# Nanobody swaps against a Saccharospirillum DUF2390 protein

The target was a DUF2390 domain-containing protein from Saccharospirillum.

Target sequence: MPETPVHTPTEKDRTTDLWSFALRCYSVEQTTLLGLQASARLHINDALFAAYARAHRVSVDAGRWQQVRTDRPRRLLLRVRRIRQRLQRSDPTRSRVLEWELDLERWDLARLASCLVGFDGDGGNNARMAAVLSEQCDLSADEVDGLLDRLLRSAQREPN

Starting nanobody, numbered sequentially rather than by an antibody scheme: QLQLQESGPGLVKPSETLSLTCTVSGGSVNTDRHYWGWIRQPPGKGLEWIGDIIIIYGPDYNPSLENRVTISVDTSKNQFSLKLSSVTAADTAVYYCARGNISNYPPGGFDVRGQGTLVTVSS

Folding the sequences together gives this model.
């Protein structure tokens, strides 16, 4: 019986839930995530999205996910991130660029949340998502798979 | 109303690690629009920014301290922390934890500060 999903949240609920999930993952795995972004070209938002889909057993629209990963909003986010990374802390424009990047990060995760489409009863997405992420970065599919499990476990630690 | 409270040992031996925790009440440490930081005031001197952390962007540290400092967040306990390694007498100070809003993010732009805790480095 009971492959039945938990009641699927609305698109806005999924966006909010994914953002909260992302913050929990960052709070536990910040050093790992930022390190892998720097050293292995990990796309953190895609990893967080994949871990979320795994944790909630939700299917992913692969075509739409491909569009999100390569489209102009994603490329703008990546350009703004590079601008922020080059700014000195004392630069008076840095706070405005941080706010702009944060809005784009939230928008990026909202667009990713829209790729969640239904219940993944057999878990068939898991290996495919790990393979897709591995093609984007310098981690093997097995290393990505392990990272995704680590992220979903870290997000299950609720604050007091 | 958000409140911050420092805790940790008041006495640390030279060469050891100073470790402080800031407990957040009346709000959550797990936010995307705030940064969480540490400042200190050595006796008879002005305030010195140690560093801060934004959860999705990571830490940013005073260059004079960066090889000895770690700032981290524990959302399960609603806390953030400071570790400063290899301390000397020059690290004796009142230490404050603080929060700021990223819209006002220059060094020292904190909007909430704890009461402070004296840490003495002494044999």
């Amino acid at each position: 019986m009971p492959e039945t999903p938990v009641h699927t949240p609305t698109e806005k609920d999924r966006t909010t839930d994914l953002w909260s999930f992302a913050l929990r993952c960052y709070s536990v795995e910040q050093t790992t995530l930022l390190g892998l972004q720097a050293s292995a070209r990990l796309h953190i938002n895609d990893a967080l999205f994949a871990a979320y889909a795994r944790a909630h057993r939700v299917s992913v629209d692969a075509g739409r996910w491909q569009q999100v990963r390569t489209d102009r909003p994603r490329r703008l986010l990546l350009r703004v991130r590079r601008i922020r990374q080059r700014l000195q802390r004392s630069d008076p424009t840095r706070s405005r660029v941080l706010e702009w990047e944060l809005d784009l990060e939230r928008w990026d995760l909202a667009r990713l949340a829209s790729c969640l489409v239904g219940f993944d009863g057999d878990g068939g997405n898991n290996a495919r998502m790990a393979a897709v992420l591995s093609e984007q970065c310098d981690l093997s599919a097995d290393e990505v798979d392990g990272l995704l499990d680590r992220l979903l476990r870290s997000a299950q630690r609720e604050p007091n | 109303q958000l409140q911050l409270q420092e805790s940790g040992p008041g006495l640390v031996k030279p060469s050891e690690t100073l470790s402080l925790t800031c407990t957040v009440s009346g709000g959550s440490v797990n936010t995307d629009r705030h940064y969480w930081g540490w400042i200190r005031q050595p006796p008879g001197k002005g305030l010195e920014w140690i560093g801060d952390i934004i959860i999705i962007y990571g830490p940013d540290y005073n260059p004079s301290l960066e090889n000895r400092v770690t700032i981290s967040v524990d959302t399960s306990k609603n806390q953030f922390s400071l570790k400063l390694s290899s301390v000397t007498a020059a690290d004796t100070a009142v230490y404050y934890c603080a929060r700021g809003n990223i819209s006002n993010y220059p060094p020292g732009g904190f909007d909430v500060r704890g009461q402070g805790t004296l840490v003495t480095v002494s044999s």

All structures and changes in binding described here were computed, not measured.

## CDR2 and CDR3 around target Gln30 and Arg89

Trial 1 made the swap P106S in the binder's CDR3, and it was predicted to weaken binding greatly. Pro106 had only grazed target Arg89, yet the serine variant could not be placed reliably on the target. Proline restricts the backbone, so loop shape may have mattered, but so faint a contact did not explain the loss.

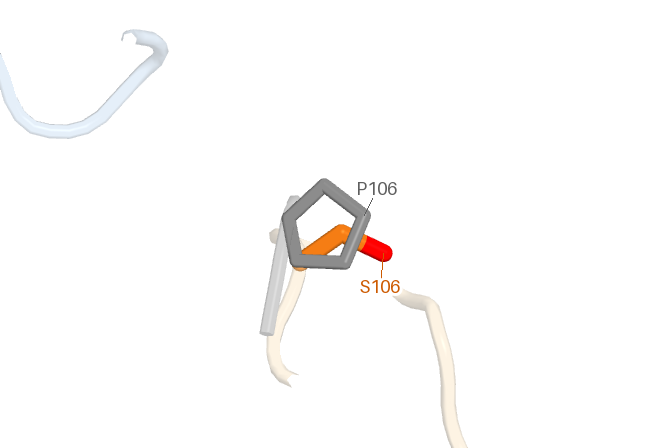
P106S, with the old side chain in gray and the new one in orange; target residues, blue in the close-ups, are too distant to appear here. These views use one predicted model apiece and draw its polar contacts as dashes; only those that persist from model to model count as bonds in the text.

Trial 2 paired I54Q in CDR2 with P107W in CDR3, and predicted binding was much weaker than for the starting design. The binder's Ile54 had made a backbone hydrogen bond to target Gln30, while its Pro107 rested against target Arg89. The variant had no dependable binding position, and the effect of the polar glutamine could not be separated from that of the bulky tryptophan.

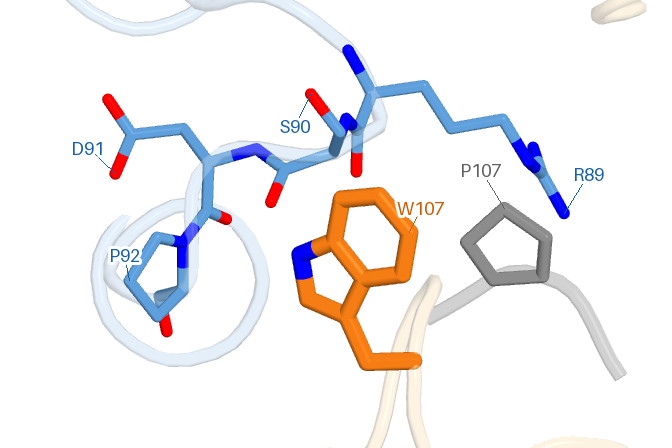
P107W laid onto the earlier design's pose, beside target Arg89, Ser90, Asp91 and Pro92.

In trial 3, the CDR2 swaps I55M and Y57Q were predicted to weaken binding sharply. Binder Ile55 had lain against target Tyr26, with a backbone hydrogen bond to target Gln30. Binder Tyr57 had fitted against the target's Arg84, Leu98 and Glu101 and hydrogen-bonded to the backbone of its Leu102. Losing that broad ring was a plausible cause, although the swaps came together and the new complex was too uncertain to interpret.

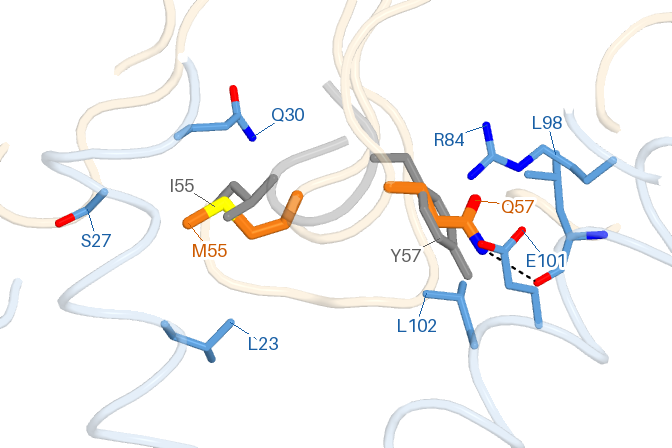
I55M and Y57Q among target Leu23, Ser27, Gln30, Arg84, Leu98, Glu101 and Leu102.

Trial 4 tested G58N in CDR2, which weakened predicted binding. Gly58 had sat just within reach of target Gln30 and Leu34, and no trustworthy arrangement emerged with asparagine. The position may have had little room for a side chain, or needed a backbone turn that glycine makes easily.

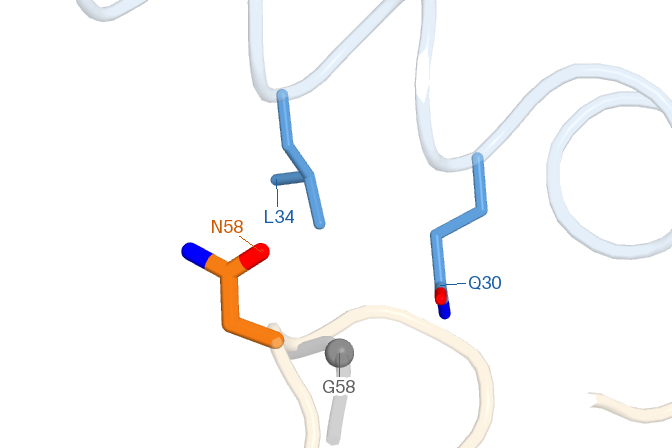
G58N next to target Gln30 and Leu34.

Trial 5 tested I54T, also in CDR2, which strengthened predicted binding. Threonine kept the backbone hydrogen bond to target Gln30, and nearby binder Ile56 gained contact with target Leu23. Threonine branches close to the backbone, as isoleucine does, but is smaller and more polar, so it may have let the loop settle better without losing its shape. This variant replaced the starting design as the best design so far.

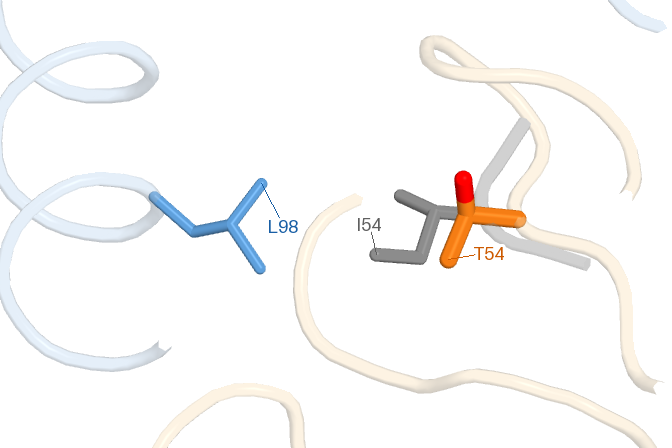
I54T with target Leu98.

Trial 6 added I55Y in CDR2 and S103N in CDR3, a pair predicted to weaken binding severely. Binder Ile55 had touched target Tyr26 and made a backbone hydrogen bond to target Gln30, and binder Ser103 had made a similar bond to target Ser95. Tyrosine may have been too large for the space beside the target helix, but the variant's placement was unreliable and neither swap was tested alone.

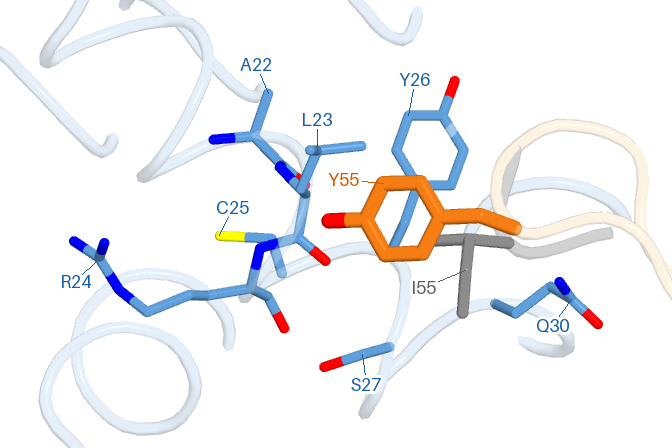
I55Y superimposed on the earlier design's pose, with target residues including Leu23, Tyr26, Ser27 and Gln30.

The adjacent CDR2 swaps G58V and P59Y, in trial 7, were predicted to weaken binding. The original glycine and proline had only brushed target Gln30, with the glycine also near target Leu34. No convincing complex formed in the model. Both replacements of binder Gly58 had now fared poorly, which suggested a role in loop shape, though here the loss of proline could also have contributed.

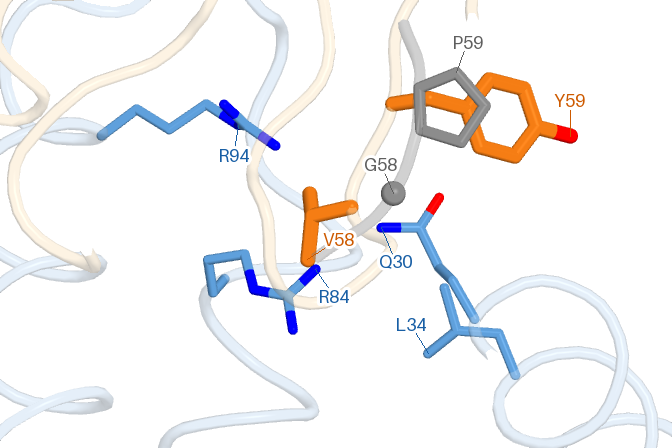
G58V and P59Y laid onto the earlier design's pose, near target Gln30, Leu34, Arg84 and Arg94.

Trial 8 combined Y57D and D60Y in CDR2, and predicted binding weakened. The first swap removed the ring that had met target Arg84, Leu98 and Glu101, along with the hydrogen bond to target Leu102. The second removed the negative charge that had formed a salt bridge with target Arg89. Either loss could have mattered, and the variant's own contacts remained uncertain.

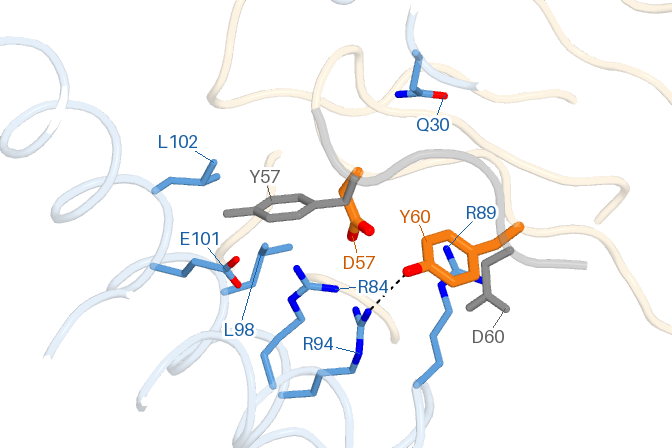
Y57D and D60Y with target residues including Arg84, Arg89, Leu98, Glu101 and Leu102.

For trial 9, P59T in CDR2 and Y105W in CDR3 gave weaker predicted binding. Binder Thr59 lost the proline's faint contact with target Gln30. Binder Trp105 still leaned on target Arg89, but lacked the tyrosine's hydrogen bond to it and no longer lay against target Leu98. The larger ring seemed a poorer fit, although its share of the outcome was not isolated.

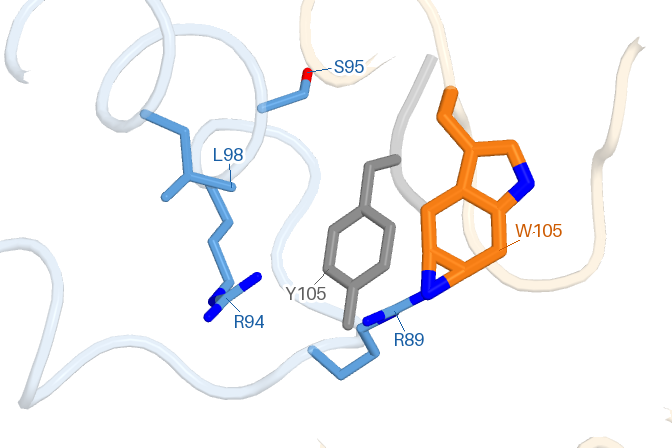
Y105W beside target Arg89, Arg94, Ser95 and Leu98.

Trial 10 repeated P106S, now in the presence of I54T, and left predicted binding about the same. Proline had pressed against target Arg89, whereas serine only skimmed that residue and target Ser95. Binder Asp60 gained a salt bridge with target Arg94, and binder Tyr105 traded its side-chain hydrogen bond to target Arg89 for a backbone one. Gains and losses may have cancelled, and the swap was not kept. The contrast with trial 1 suggested that its effect depended on the surrounding sequence.

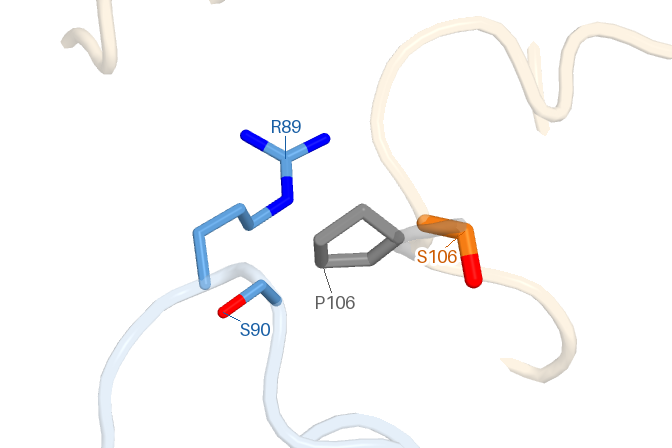
P106S near target Arg89 and Ser90.

## CDR1 and the target surface around Leu23

Trial 11 introduced D32Q in CDR1 and was predicted to weaken binding greatly. Asp32 had formed a hydrogen bond with target Trp19 and a salt bridge with target Arg106, while nestling against the target's Trp19, Leu23 and Leu102. Glutamine can form hydrogen bonds but is longer and uncharged, and the variant found no reliable position. This site probably depended on aspartate's charge, its short reach, or both.

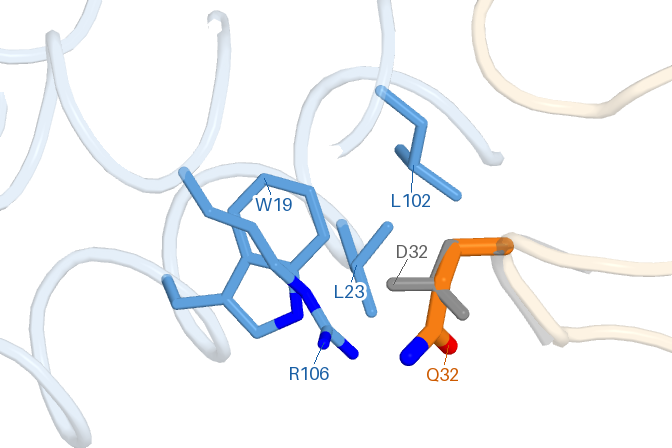
D32Q among target Trp19, Leu23, Leu102 and Arg106.

With N30L in CDR1, trial 12 was predicted to strengthen binding. Asparagine had made only glancing contact with target Leu23, Arg24 and Ser27, whereas leucine settled against Leu23. Elsewhere, binder Thr75 lost its hydrogen bond to target Ser27, and binder Tyr105 moved its hydrogen bond from target Arg89 to the backbone of target Ser90. Bringing nonpolar side chains together apparently outweighed the losses. N30L joined I54T in the best design so far.

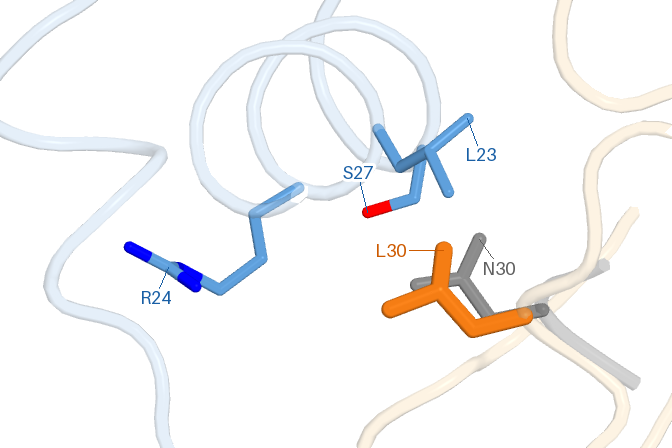
N30L beside target Leu23, Arg24 and Ser27.

## CDR3 along target Arg89 and Ser95

Trial 13 combined H34Q in CDR1 with P106S in CDR3, and predicted binding strengthened. Neither histidine nor glutamine at binder position 34 contacted the target consistently. By this stage binder Pro106 had no lasting contact either, and serine only lightly touched target Arg89 and Ser95.

The clearer change was at binder Tyr105, which lost its hydrogen bond to target Ser90, gained a backbone hydrogen bond to target Arg89 and came to rest on target Ser95 and Leu98. Framework Trp49 on the binder lost its contact with Arg89. A reseated CDR3 may have explained the gain, but neither swap was tried alone on this background. Both were carried forward.

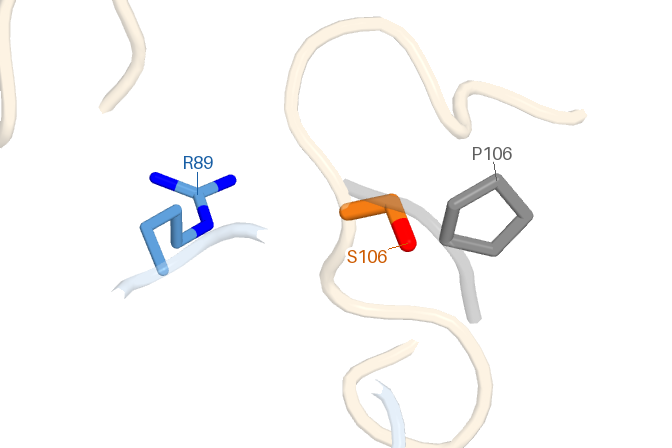
P106S with target Arg89.

In trial 14, P107W in CDR3 was predicted to weaken binding. Proline had fitted against target Arg89, which the much larger tryptophan hardly reached. Binder Trp49 regained contact with that arginine and binder Tyr105 met target Arg94, but binder Ile102 lost contact with target Leu98. The compact proline ring probably held the loop in a more suitable shape.

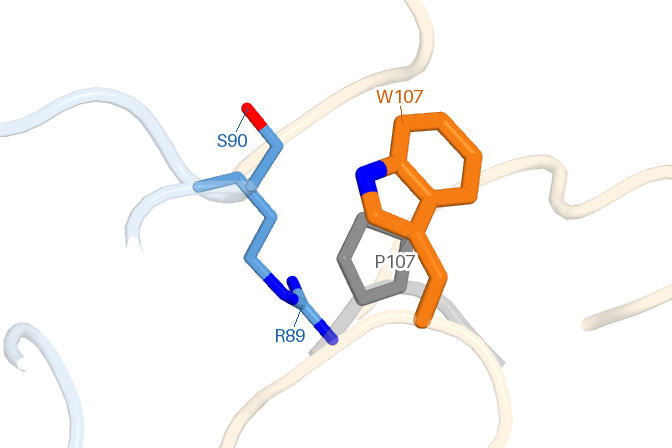
P107W next to target Arg89 and Ser90.

Trial 15 placed a negative charge in CDR3 with Y105E, which weakened predicted binding. Glutamate formed salt bridges with target Arg89 and Arg94, kept the backbone hydrogen bond to Arg89 and lay against target Arg94 and Ser95. Binder Tyr35 also reached Arg89. However, the tyrosine's close fit against target Arg89 and Leu98 disappeared, as did its backbone hydrogen bond to Ser95. Charged groups must shed water to pair up, so the new bridges may have been worth less than the contacts they replaced.

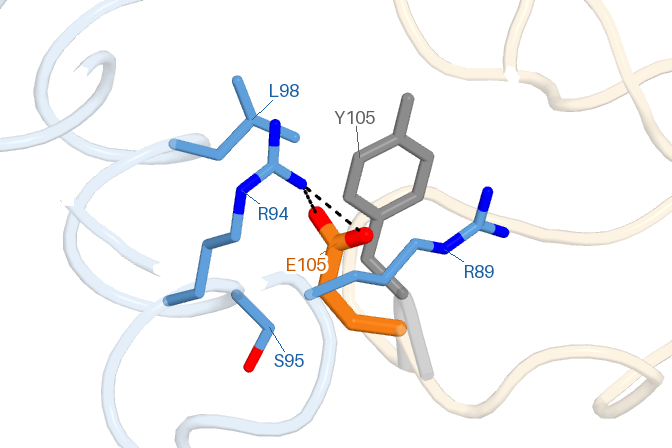
Y105E among target Arg89, Arg94, Ser95 and Leu98.

## CDR1 and CDR2 against the target helices

T31E in CDR1, the swap in trial 16, made essentially no difference to predicted binding and was not retained. Threonine had only grazed target Leu23, and glutamate found no regular partner on the target. The position seemed to contribute little to the interface.

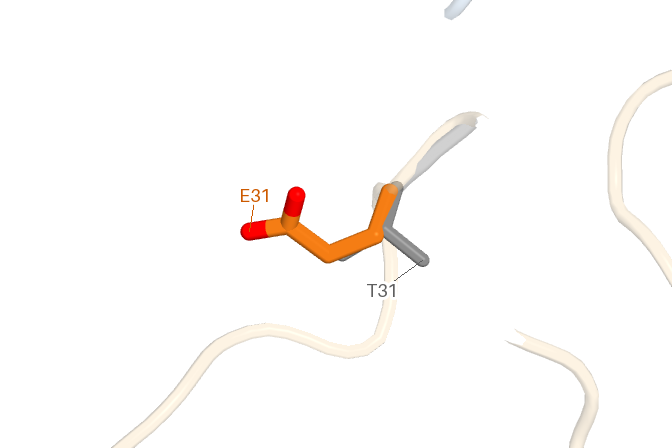
T31E, with no target residue near enough to be drawn.

Trial 17 made Y57N alone in CDR2, and predicted binding weakened greatly. Where tyrosine had sat firmly against target Arg84, Leu98 and Glu101, asparagine made only marginal contact with these and with target Leu34 and Leu102.

The effects spread across the interface. Binder Asp32 lost its hydrogen bond to target Trp19 and its contact with target Leu102, and binder Asp52 lost its salt bridge with target Arg89. New contacts from binder Ile56 to Leu102 and from binder Asp60 to Arg89 did not compensate. Consistent with trials 3 and 8, the ring appeared to be an anchor that smaller polar side chains could not replace.

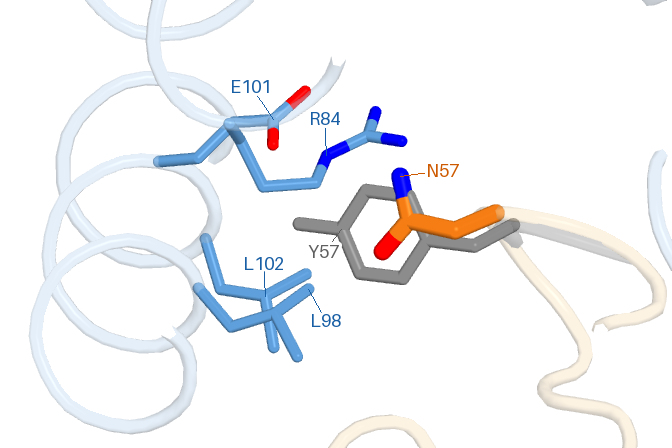
Y57N beside target Arg84, Leu98, Glu101 and Leu102.

Trial 18 tested I56L in CDR2, with predicted binding about unchanged. Leucine met target Trp19, Leu23 and Tyr26 just as isoleucine had, which suggested that this nonpolar patch accepted either branching pattern. Isoleucine was retained.

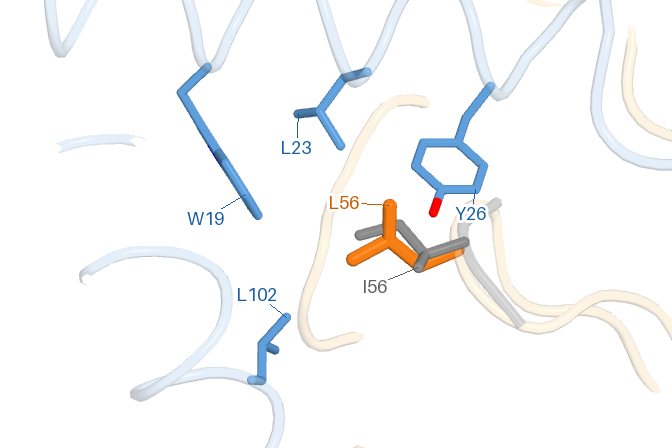
I56L among target Trp19, Leu23, Tyr26 and Leu102.

## The whole interface

The best design overall came from trial 13 and carried N30L, H34Q, I54T and P106S. It was predicted to bind much more strongly than the starting nanobody, and its interface was modelled with moderate confidence.

Final sequence: QLQLQESGPGLVKPSETLSLTCTVSGGSVLTDRQYWGWIRQPPGKGLEWIGDITIIYGPDYNPSLENRVTISVDTSKNQFSLKLSSVTAADTAVYYCARGNISNYSPGGFDVRGQGTLVTVSS

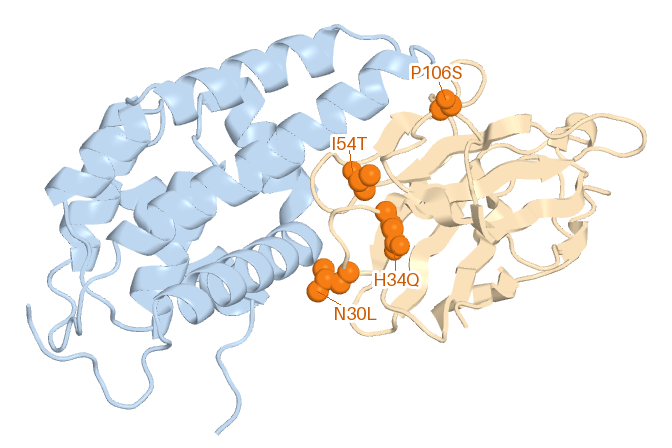
The whole final complex, with the target in pale blue, the binder in pale orange and the side chains that differ from the start as orange spheres.

The predictions favored nonpolar side chains along the target helix bearing Trp19, Leu23 and Tyr26. The binder supplied Leu30, Ile55 and either isoleucine or leucine at position 56. Its CDR2 backbone also hydrogen-bonded to target Gln30, with threonine preferred over isoleucine at binder position 54. Around target Leu98, the favored design used the aromatic rings of binder Tyr57 and Tyr105, supported by its Ile102. Tyr57 had the clearest evidence of an anchoring role.

Acidic residues were favored at particular sites. Binder Asp32 paired with target Arg106, and binder Asp52 and Asp60 with target Arg89, although only Asp32 was tested alone. Binder Arg33 formed an untested salt bridge with target Asp103.

The predictions argued against neutralizing binder Asp32 or trading either tyrosine for a smaller polar residue, even one that added salt bridges. They also favored keeping binder Gly58 and Pro107 over the larger residues tried. Serine at binder position 106 appeared in weaker, unchanged and stronger predicted binders, so its value had to be judged alongside the rest of the sequence.